Side-chain changes in a nanobody directed at an actinomycete DUF7455 protein

The site on this DUF7455 domain-containing protein from Actinomycetes poses a mixed chemical problem. Nonpolar side chains from a strand and a helix lie beside acidic loops and a stretch of small residues whose backbone is open to hydrogen bonding. A binder has to cover the greasy surface without stranding the polar groups around it. All structures and effects on binding described here come from computer prediction, and none has been measured.

The target, possibly one domain of a longer protein: MTTTASPDLTASALTAADRCDACGAQGYVRVLMDAGELIFCAHHARKHAETIDRVATHVHDETSKLYEPESAEA

The starting nanobody: QVQLQESGGGLVQPGGSLRLSCAASGTGFNSDFAGWYRQAPGKERELVASILLFGRINYAESVEGRFTISRDNVKNTLYLQMNSLKPEDTAMYYCRDALYDSWGQGTQVTVSS

This is the structural model for those sequences.
Amino acid sequence: MTTTASPDLTASALTAADRCDACGAQGYVRVLMDAGELIFCAHHARKHAETIDRVATHVHDETSKLYEPESAEA
Amino acid sequence: QVQLQESGGGLVQPGGSLRLSCAASGTGFNSDFAGWYRQAPGKERELVASILLFGRINYAESVEGRFTISRDNVKNTLYLQMNSLKPEDTAMYYCRDALYDSWGQGTQVTVSS
């Protein structure tokens, strides 16, 4: 969709500053919509997967990083 | 199915305020993916403000600090409080429910001396 002229740069890597909008844990999934974005930890990304599929124009998923040093989540 | 109806638009002088409302009919407006958009003649439709899941709120830079989006949880009614209105805010304003991909028909806001 071209309803905005924004560049597509915000689909890039998540950092420790990117917090899950549900619980505040480190974000591993960024969901883009024309109405903005949401960030999820892996748990809440799974919990809301059907909703994400319905609303997202793009999903940037870094949950593969959970098999590295920081795999614990609440 | 959600059918959306905007209200509250009108003619207002610069510096004035308006409050837009968006009410749903049919199955109810119980979406956590609601927003206000606007389109001025000859311009692309742009996001003005949104409330997303968990209460995440977004504003366009051009309206931040002047507009406030809110929601009445009892009525599932979406509001846009527009303060310090400027002529560049003149546009047709639409509410949207992204979960159902539903749009209202629009309410005109005109800011003019």
């Amino acid at each position: 969709m071209t309803t905005t002229a924004s560049p597509d740069l915000t689909a890039s890597a998540l950092t420790a500053a990117d917090r899950c909008d549900a619980c505040g844990a480190q974000g591993y999934v960024r969901v883009l919509m024309d109405a903005g974005e949401l960030i999820f930890c892996a748990h809440h990304a799974r919990k809301h997967a059907e909703t994400i599929d319905r609303v997202a124009t793009h999903v940037h998923d870094e949950t593969s990083k959970l098999y590295e040093p920081e795999s614990a989540e609440a | 199915q959600v059918q959306l109806q905007e209200s509250g638009g009108g003619l207002v002088q610069p510096g004035g305020s308006l409050r837009l409302s968006c009410a749903a009919s049919g199955t109810g407006f119980n979406s956590d993916f609601a927003g206000w958009y606007r389109q001025a003649p000859g311009k692309e439709r742009e996001l003005v403000a949104s409330i997303l899941l968990f209460g995440r709120i977004n504003y366009a830079e051009s309206v931040e600090g002047r507009f406030t989006i809110s929601r009445d949880n009892v009525k599932n009614t979406l509001y846009l409080q527009m303060n310090s209105l400027k002529p560049e805010d003149t546009a047709m304003y639409y509410c949207r429910d992204a979960l159902y991909d539903s749009w209202g028909q629009g309410t005109q806001v005109t800011v003019s001396s």

Residues are numbered sequentially along each chain, without an antibody scheme. At the start, the binder's CDR2 loop lays Ser50 and Leu52 along the target segment from Ala35 to Leu38. Binder Leu53 and Phe54 meet target Phe40 and His48, while Phe33 of CDR1 touches target Met33, Leu38, Thr51 and Val55. Binder Arg56 and Arg96 form salt bridges with target Asp21 and Asp34, respectively. This design is the first lead.

Round 1 puts glycine in place of Leu52 in CDR2, and computed binding goes down sharply. The leucine lies against target Ala35, Gly36, Glu37 and Leu38, whereas the glycine variant cannot be placed reliably on the target. Removing the side chain probably leaves a gap in the interface and loosens the loop.

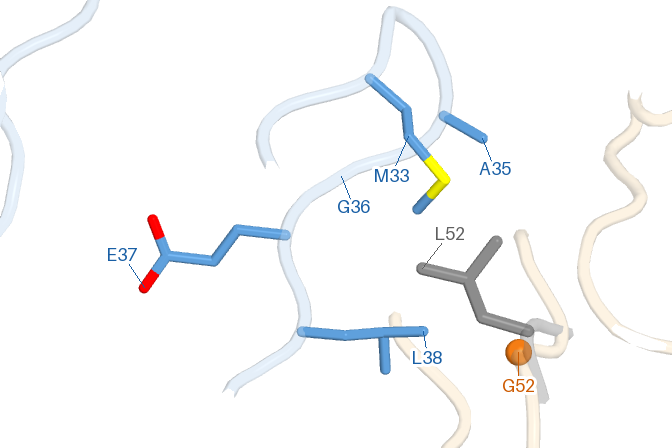
Glycine in place of Leu52 near target Met33 and Ala35 to Leu38, with the old side chain in gray, the new residue in orange and the target in blue. Here and below, any dashes link polar atoms that lie close in one sampled model; some don't hold up in repeat predictions, and the text doesn't count them.

In round 2, tyrosine in place of Asn58 in CDR2 is predicted to be beneficial. The asparagine only grazes target Ala35 and Gly36. The tyrosine rests against target Gly36 and Glu37 and hydrogen bonds to the Glu37 backbone, although binder Leu53 loses contact with target Leu38. A flat ring with a polar tip plausibly suits the backbone left exposed around a glycine. This variant becomes the current lead.

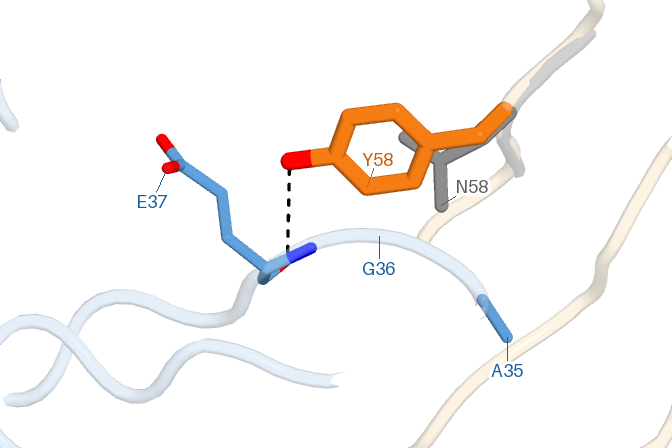
Tyrosine in place of Asn58, beside target Ala35, Gly36 and Glu37.

Round 3 combines valine in place of Ser50, asparagine in place of Leu52 and valine in place of Tyr100, and the variant is predicted to bind far worse. In the lead, Ser50 hydrogen bonds to the backbone of target Ala35, Leu52 covers a patch including target Met33 and Leu38, and Tyr100 of CDR3 brushes target Arg54. No dependable complex emerges for the variant. Losing the serine hydroxyl or making position 52 polar could each do harm, but their effects cannot be separated.

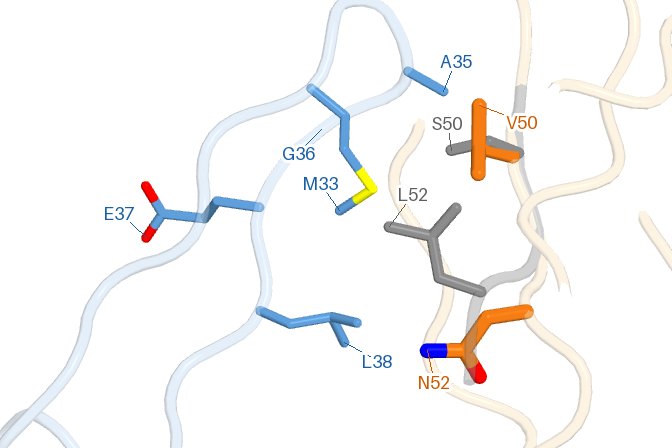
Asparagine in place of Leu52 and valine in place of Ser50, overlaid on the earlier design's pose, with target Met33 and Ala35 to Leu38.

With tyrosine in place of Ser50 alone, in round 4, computed binding again falls steeply. The serine sits close against target Ala35 and bonds to its backbone, and the tyrosine variant has no well-defined binding mode. There is probably too little room here for an aromatic ring.

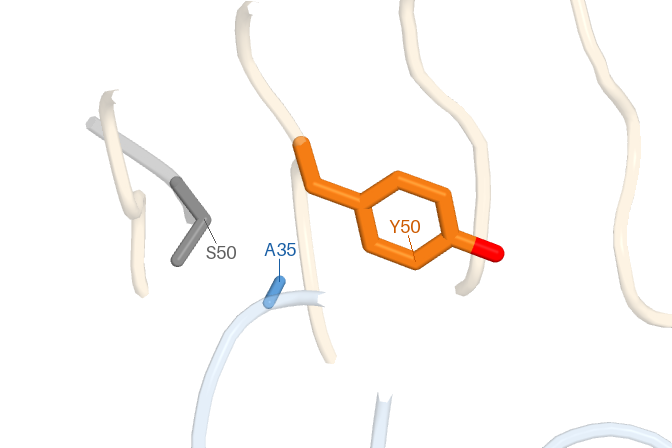
Tyrosine in place of Ser50, next to target Ala35.

Round 5 introduces isoleucine in place of Phe33, threonine in place of Leu99 and asparagine in place of Asp101, and the design is predicted to bind more tightly. In CDR1, Ile33 keeps the contacts with target Met33 and Val55 but gives up Leu38 and Thr51, while binder Leu53 regains target Leu38. In CDR3, Leu99 leans on target Arg54, whereas Thr99 only skims Arg54 and Val55. Neither residue at position 101 has a lasting target contact. The contacts do not readily explain the gain, and no single mutation can take the credit. All three are carried forward.

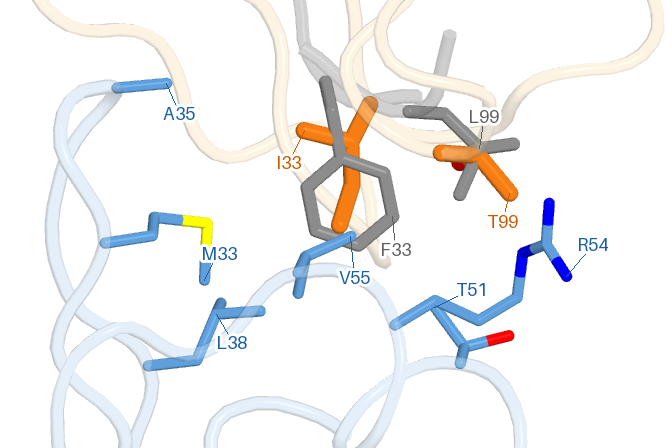
Isoleucine in place of Phe33 and threonine in place of Leu99, with target Met33, Ala35, Leu38, Thr51, Arg54 and Val55.

Aspartate in place of Thr99, in round 6, is predicted to be deleterious. The threonine's faint contacts with target Arg54 and Val55 give way to a salt bridge with Arg54. That pairing may not repay the cost of stripping water from the charged groups. The lead keeps Thr99.

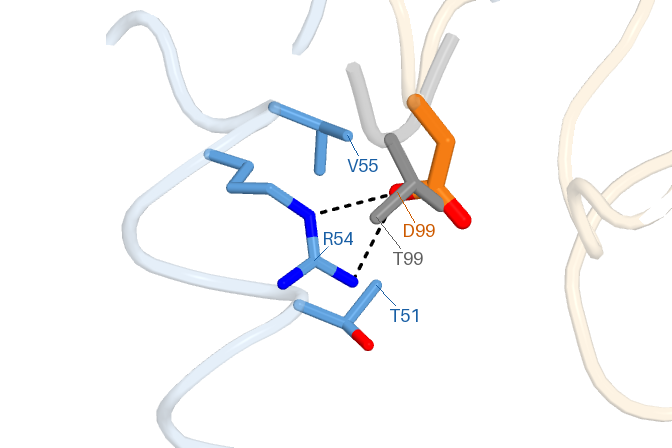
Aspartate in place of Thr99, near target Thr51, Arg54 and Val55.

Round 7 puts glycine in place of Ala98 in CDR3, and computed binding goes down. Both residues make only marginal contact with target Val55, and binder Thr99 even gains contact with target Arg54. The contacts leave the loss unexplained, though a more flexible loop is one possible cause.

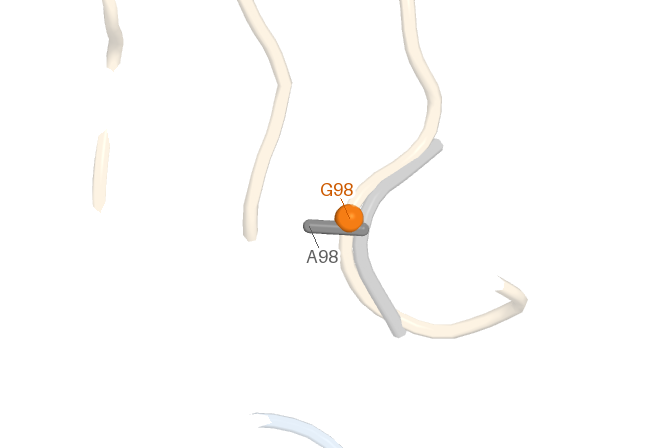
Glycine in place of Ala98, with no target residue close enough to be drawn.

In round 8, serine in place of Asn30 is predicted to be neutral. This CDR1 position has no persistent target contact before or after, so exchanging small polar residues presumably matters little. The current lead is unchanged.

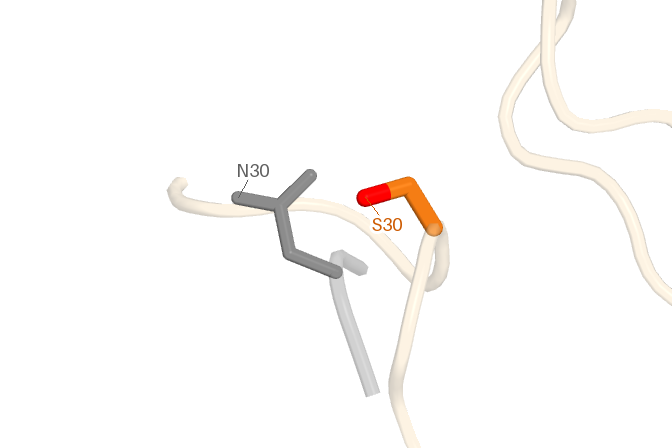
Serine in place of Asn30, with no target residue near enough to show.

Round 9 brings proline in place of Arg56, serine in place of Tyr58 and phenylalanine in place of Tyr100, and the variant is predicted to bind much more weakly. In the lead, Arg56 pairs with target Asp21 and touches Leu38, Tyr58 bonds to the backbone of target Glu37, and Tyr100 lies against target Arg54. The variant's position on the target is uncertain. Proline cannot form the salt bridge and serine is probably too short to stand in for tyrosine, but the blame cannot be apportioned.

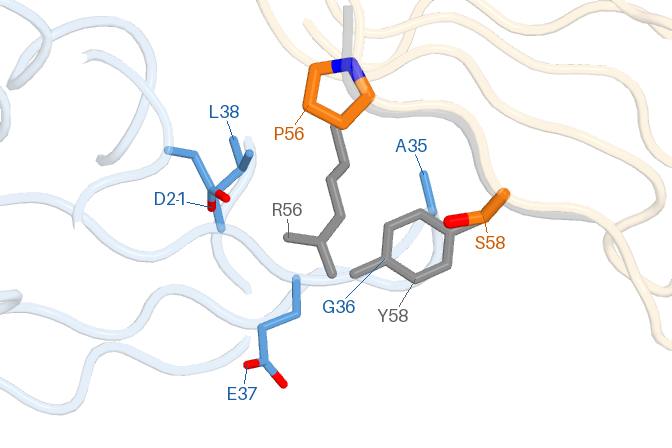
Serine in place of Tyr58 and proline in place of Arg56, overlaid on the earlier design's pose, with target Asp21 and Ala35 to Leu38.

Round 10 tests leucine in place of Ile33, tryptophan in place of Phe54 and valine in place of Thr99, a set predicted to be deleterious. Leu33 retains target Val55 but loses Met33. Trp54 keeps the phenylalanine's contacts with target Asp21, Ala22, Phe40 and His48 and adds Leu38, and the backbone of Val99 hydrogen bonds to target Arg54. The lost methionine contact or the bulkier ring may outweigh these additions, although neither is tested alone.

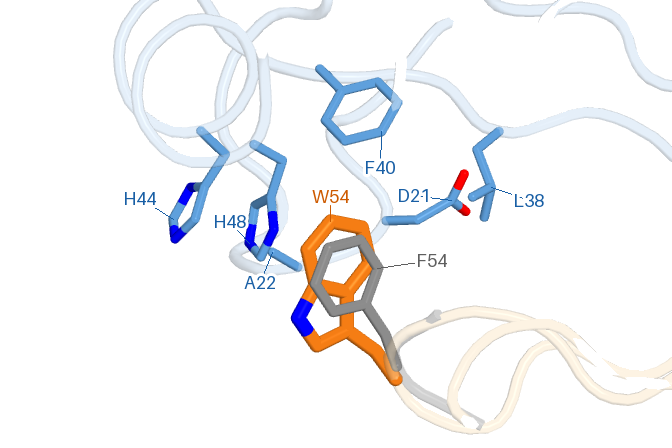
Tryptophan in place of Phe54, among target Asp21, Ala22, Leu38, Phe40, His44 and His48.

With tryptophan in place of Tyr58, the round 11 variant is predicted to bind worse. The tyrosine's contact with target Gly36 and its hydrogen bond to Glu37 disappear, leaving a light touch on Ala35. Binder Leu52 also loses target Met33. Aromatic character alone appears insufficient, perhaps because the larger ring cannot present a donor where the tyrosine does.

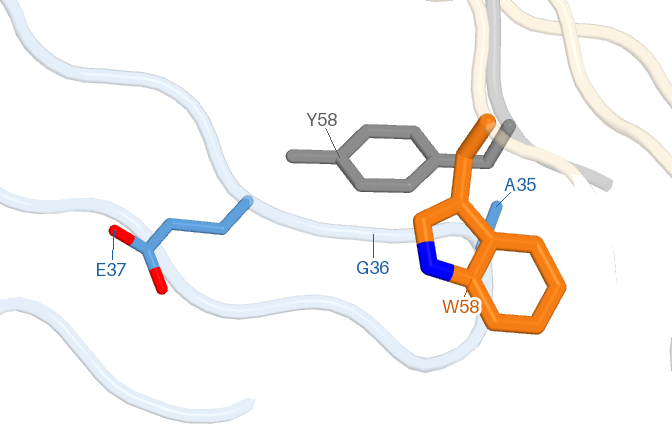
Tryptophan in place of Tyr58, beside target Ala35, Gly36 and Glu37.

Round 12 puts threonine in place of Tyr58, and computed binding likewise goes down. Threonine merely brushes target Ala35, the interactions with Gly36 and Glu37 are gone, and binder Leu52 again parts from target Met33. A hydroxyl on so short a side chain probably cannot reach the target backbone, which suggests that tyrosine's length and polar tip work together.

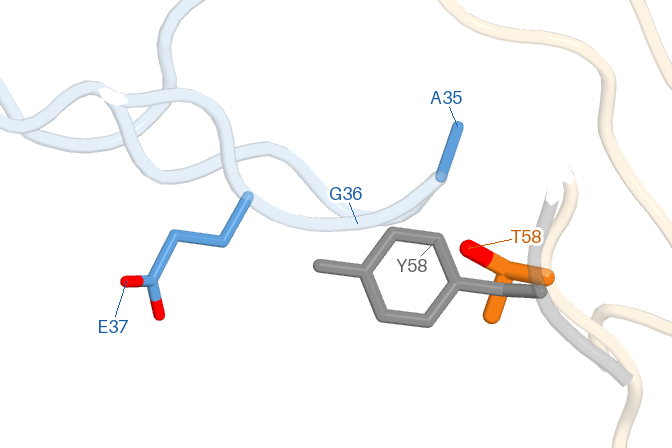
Threonine in place of Tyr58, beside target Ala35, Gly36 and Glu37.

In round 13, phenylalanine in place of Leu53 in CDR2 is predicted to be strongly deleterious. The ring keeps the leucine's contacts with target Leu38 and Phe40 and adds Thr51, so the contacts do not account for the drop. A larger, rigid side chain may fit poorly between the target's strand and helix.

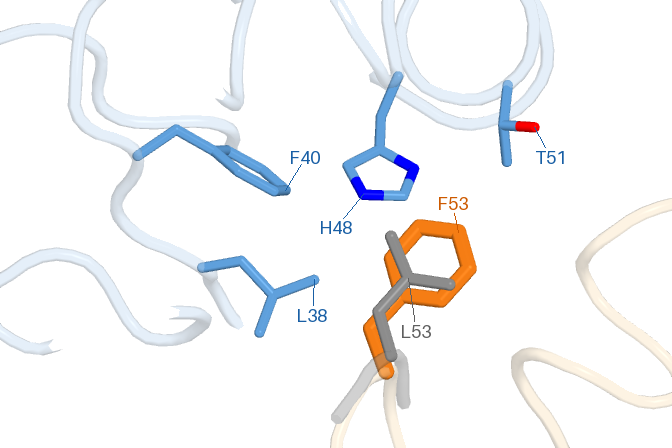
Phenylalanine in place of Leu53, with target Leu38, Phe40, His48 and Thr51.

Methionine in place of Leu52, in round 14, gives a design predicted to bind more weakly. Methionine still meets target Met33, Ala35, Gly36 and Leu38 but loses Glu37, while binder Tyr37 gains close contact with target Asp34. The flexible, unbranched chain seems to fill this space less well than leucine, which stays in the lead.

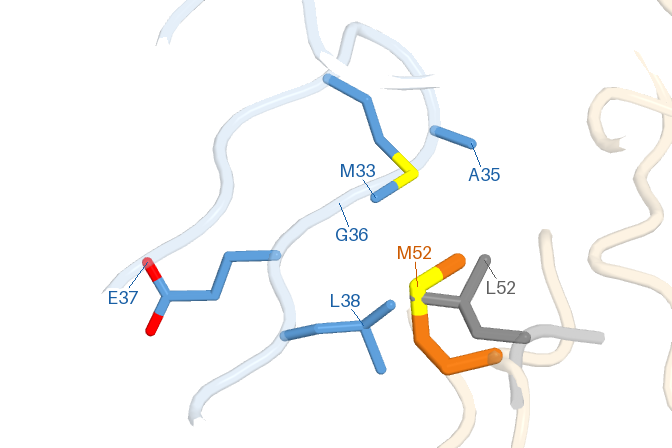
Methionine in place of Leu52, against target Met33 and Ala35 to Leu38.

Round 15 puts lysine in place of Leu52, and computed binding drops by a wide margin. Where leucine covers target Met33 and the segment from Ala35 to Leu38, the lysine variant finds no convincing bound arrangement. Burying a charge against this largely nonpolar patch is probably costly, even with target Glu37 nearby.

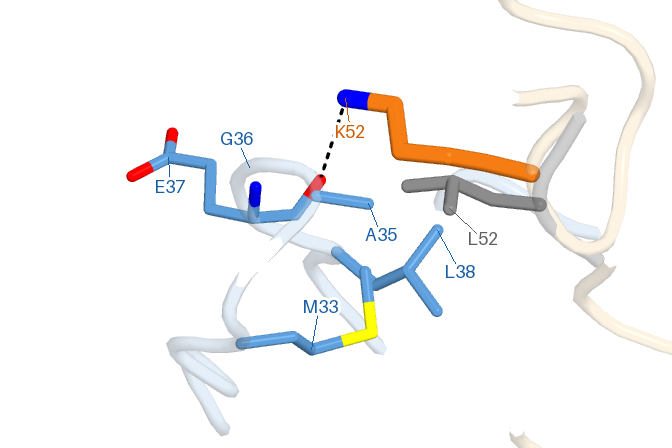
Lysine in place of Leu52, with target Met33 and Ala35 to Leu38.

In round 16, with aspartate in place of Ala98, computed binding goes up. Alanine only grazes target Val55, and aspartate adds similarly faint contacts with target Asp34 and Ala35. Binder Tyr37, in the framework, trades its hydrogen bond to target Asp34 for a packing contact. These shifts offer no clear explanation, and an effect on the shape of CDR3 is only a possibility. The variant becomes the current lead.

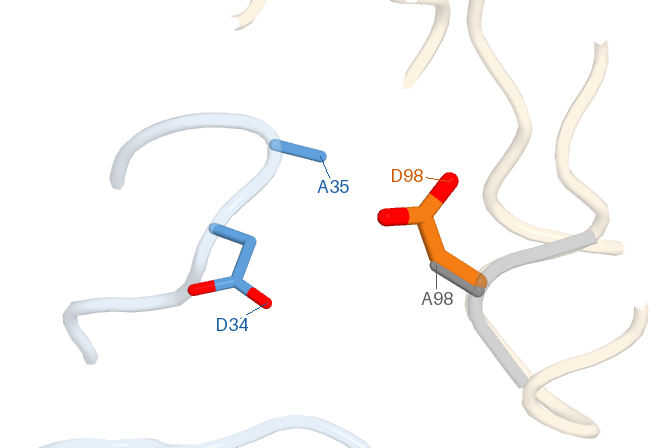
Aspartate in place of Ala98, near target Asp34 and Ala35.

Round 17 combines leucine in place of Phe54, tryptophan in place of Tyr58 and leucine in place of Tyr100, and the variant is predicted to bind far worse. In the lead, Phe54 meets target Asp21, Ala22, Phe40 and His48, Tyr58 engages target Gly36 and Glu37, and Tyr100 rests on target Arg54. The variant yields no trustworthy complex. Tryptophan at position 58 is already unfavorable alone in an earlier lead, and losing the other two rings may add to the damage.

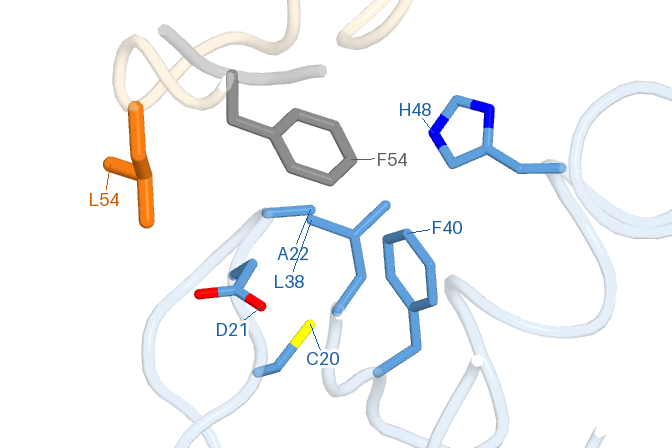
Leucine in place of Phe54, among target Cys20, Asp21, Ala22, Leu38, Phe40 and His48.

The best design overall is the lead from round 16, which differs from the start by Ile33, Tyr58, Asp98, Thr99 and Asn101. It is predicted to bind far better than the starting nanobody, with moderate confidence in the modelled interface.

Its sequence: QVQLQESGGGLVQPGGSLRLSCAASGTGFNSDIAGWYRQAPGKERELVASILLFGRIYYAESVEGRFTISRDNVKNTLYLQMNSLKPEDTAMYYCRDDTYNSWGQGTQVTVSS

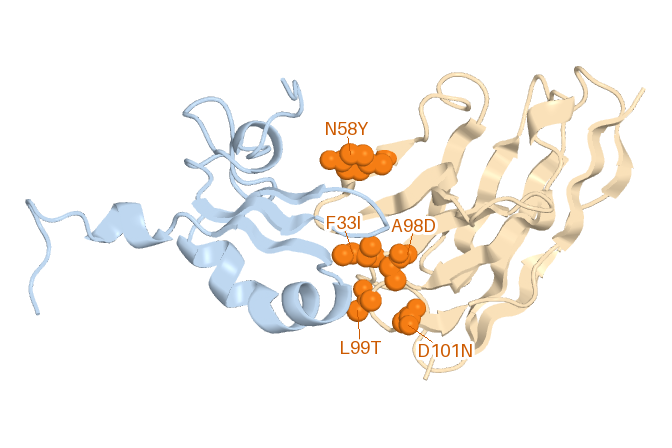
The final complex, with the target in pale blue, the binder in pale orange and the side chains that differ from the start as orange spheres.

The predictions favor an interface carried mainly by CDR2. Along the target segment from Ala35 to Leu38, they prefer a small hydrogen-bonding serine at binder position 50, a branched nonpolar leucine at 52 and a tyrosine at 58 that reaches the target backbone. Leucine at 53 and phenylalanine at 54 cover target Phe40 and His48, and binder Arg56 and Arg96 pair with target Asp21 and Asp34, although of these four only position 53 is tested alone. Outside CDR2, aspartate is favored at binder position 98, and Ile33, against target Met33 and Val55, is favored as a set with Thr99 and Asn101.

The predictions disfavor aromatic bulk at binder positions 50 and 53, glycine, lysine or, less severely, methionine at 52, tryptophan or threonine at 58, glycine at 98 and aspartate at 99. An extra contact or salt bridge does not by itself raise computed binding to this target, which appears to depend more on side chains of suitable size and reach.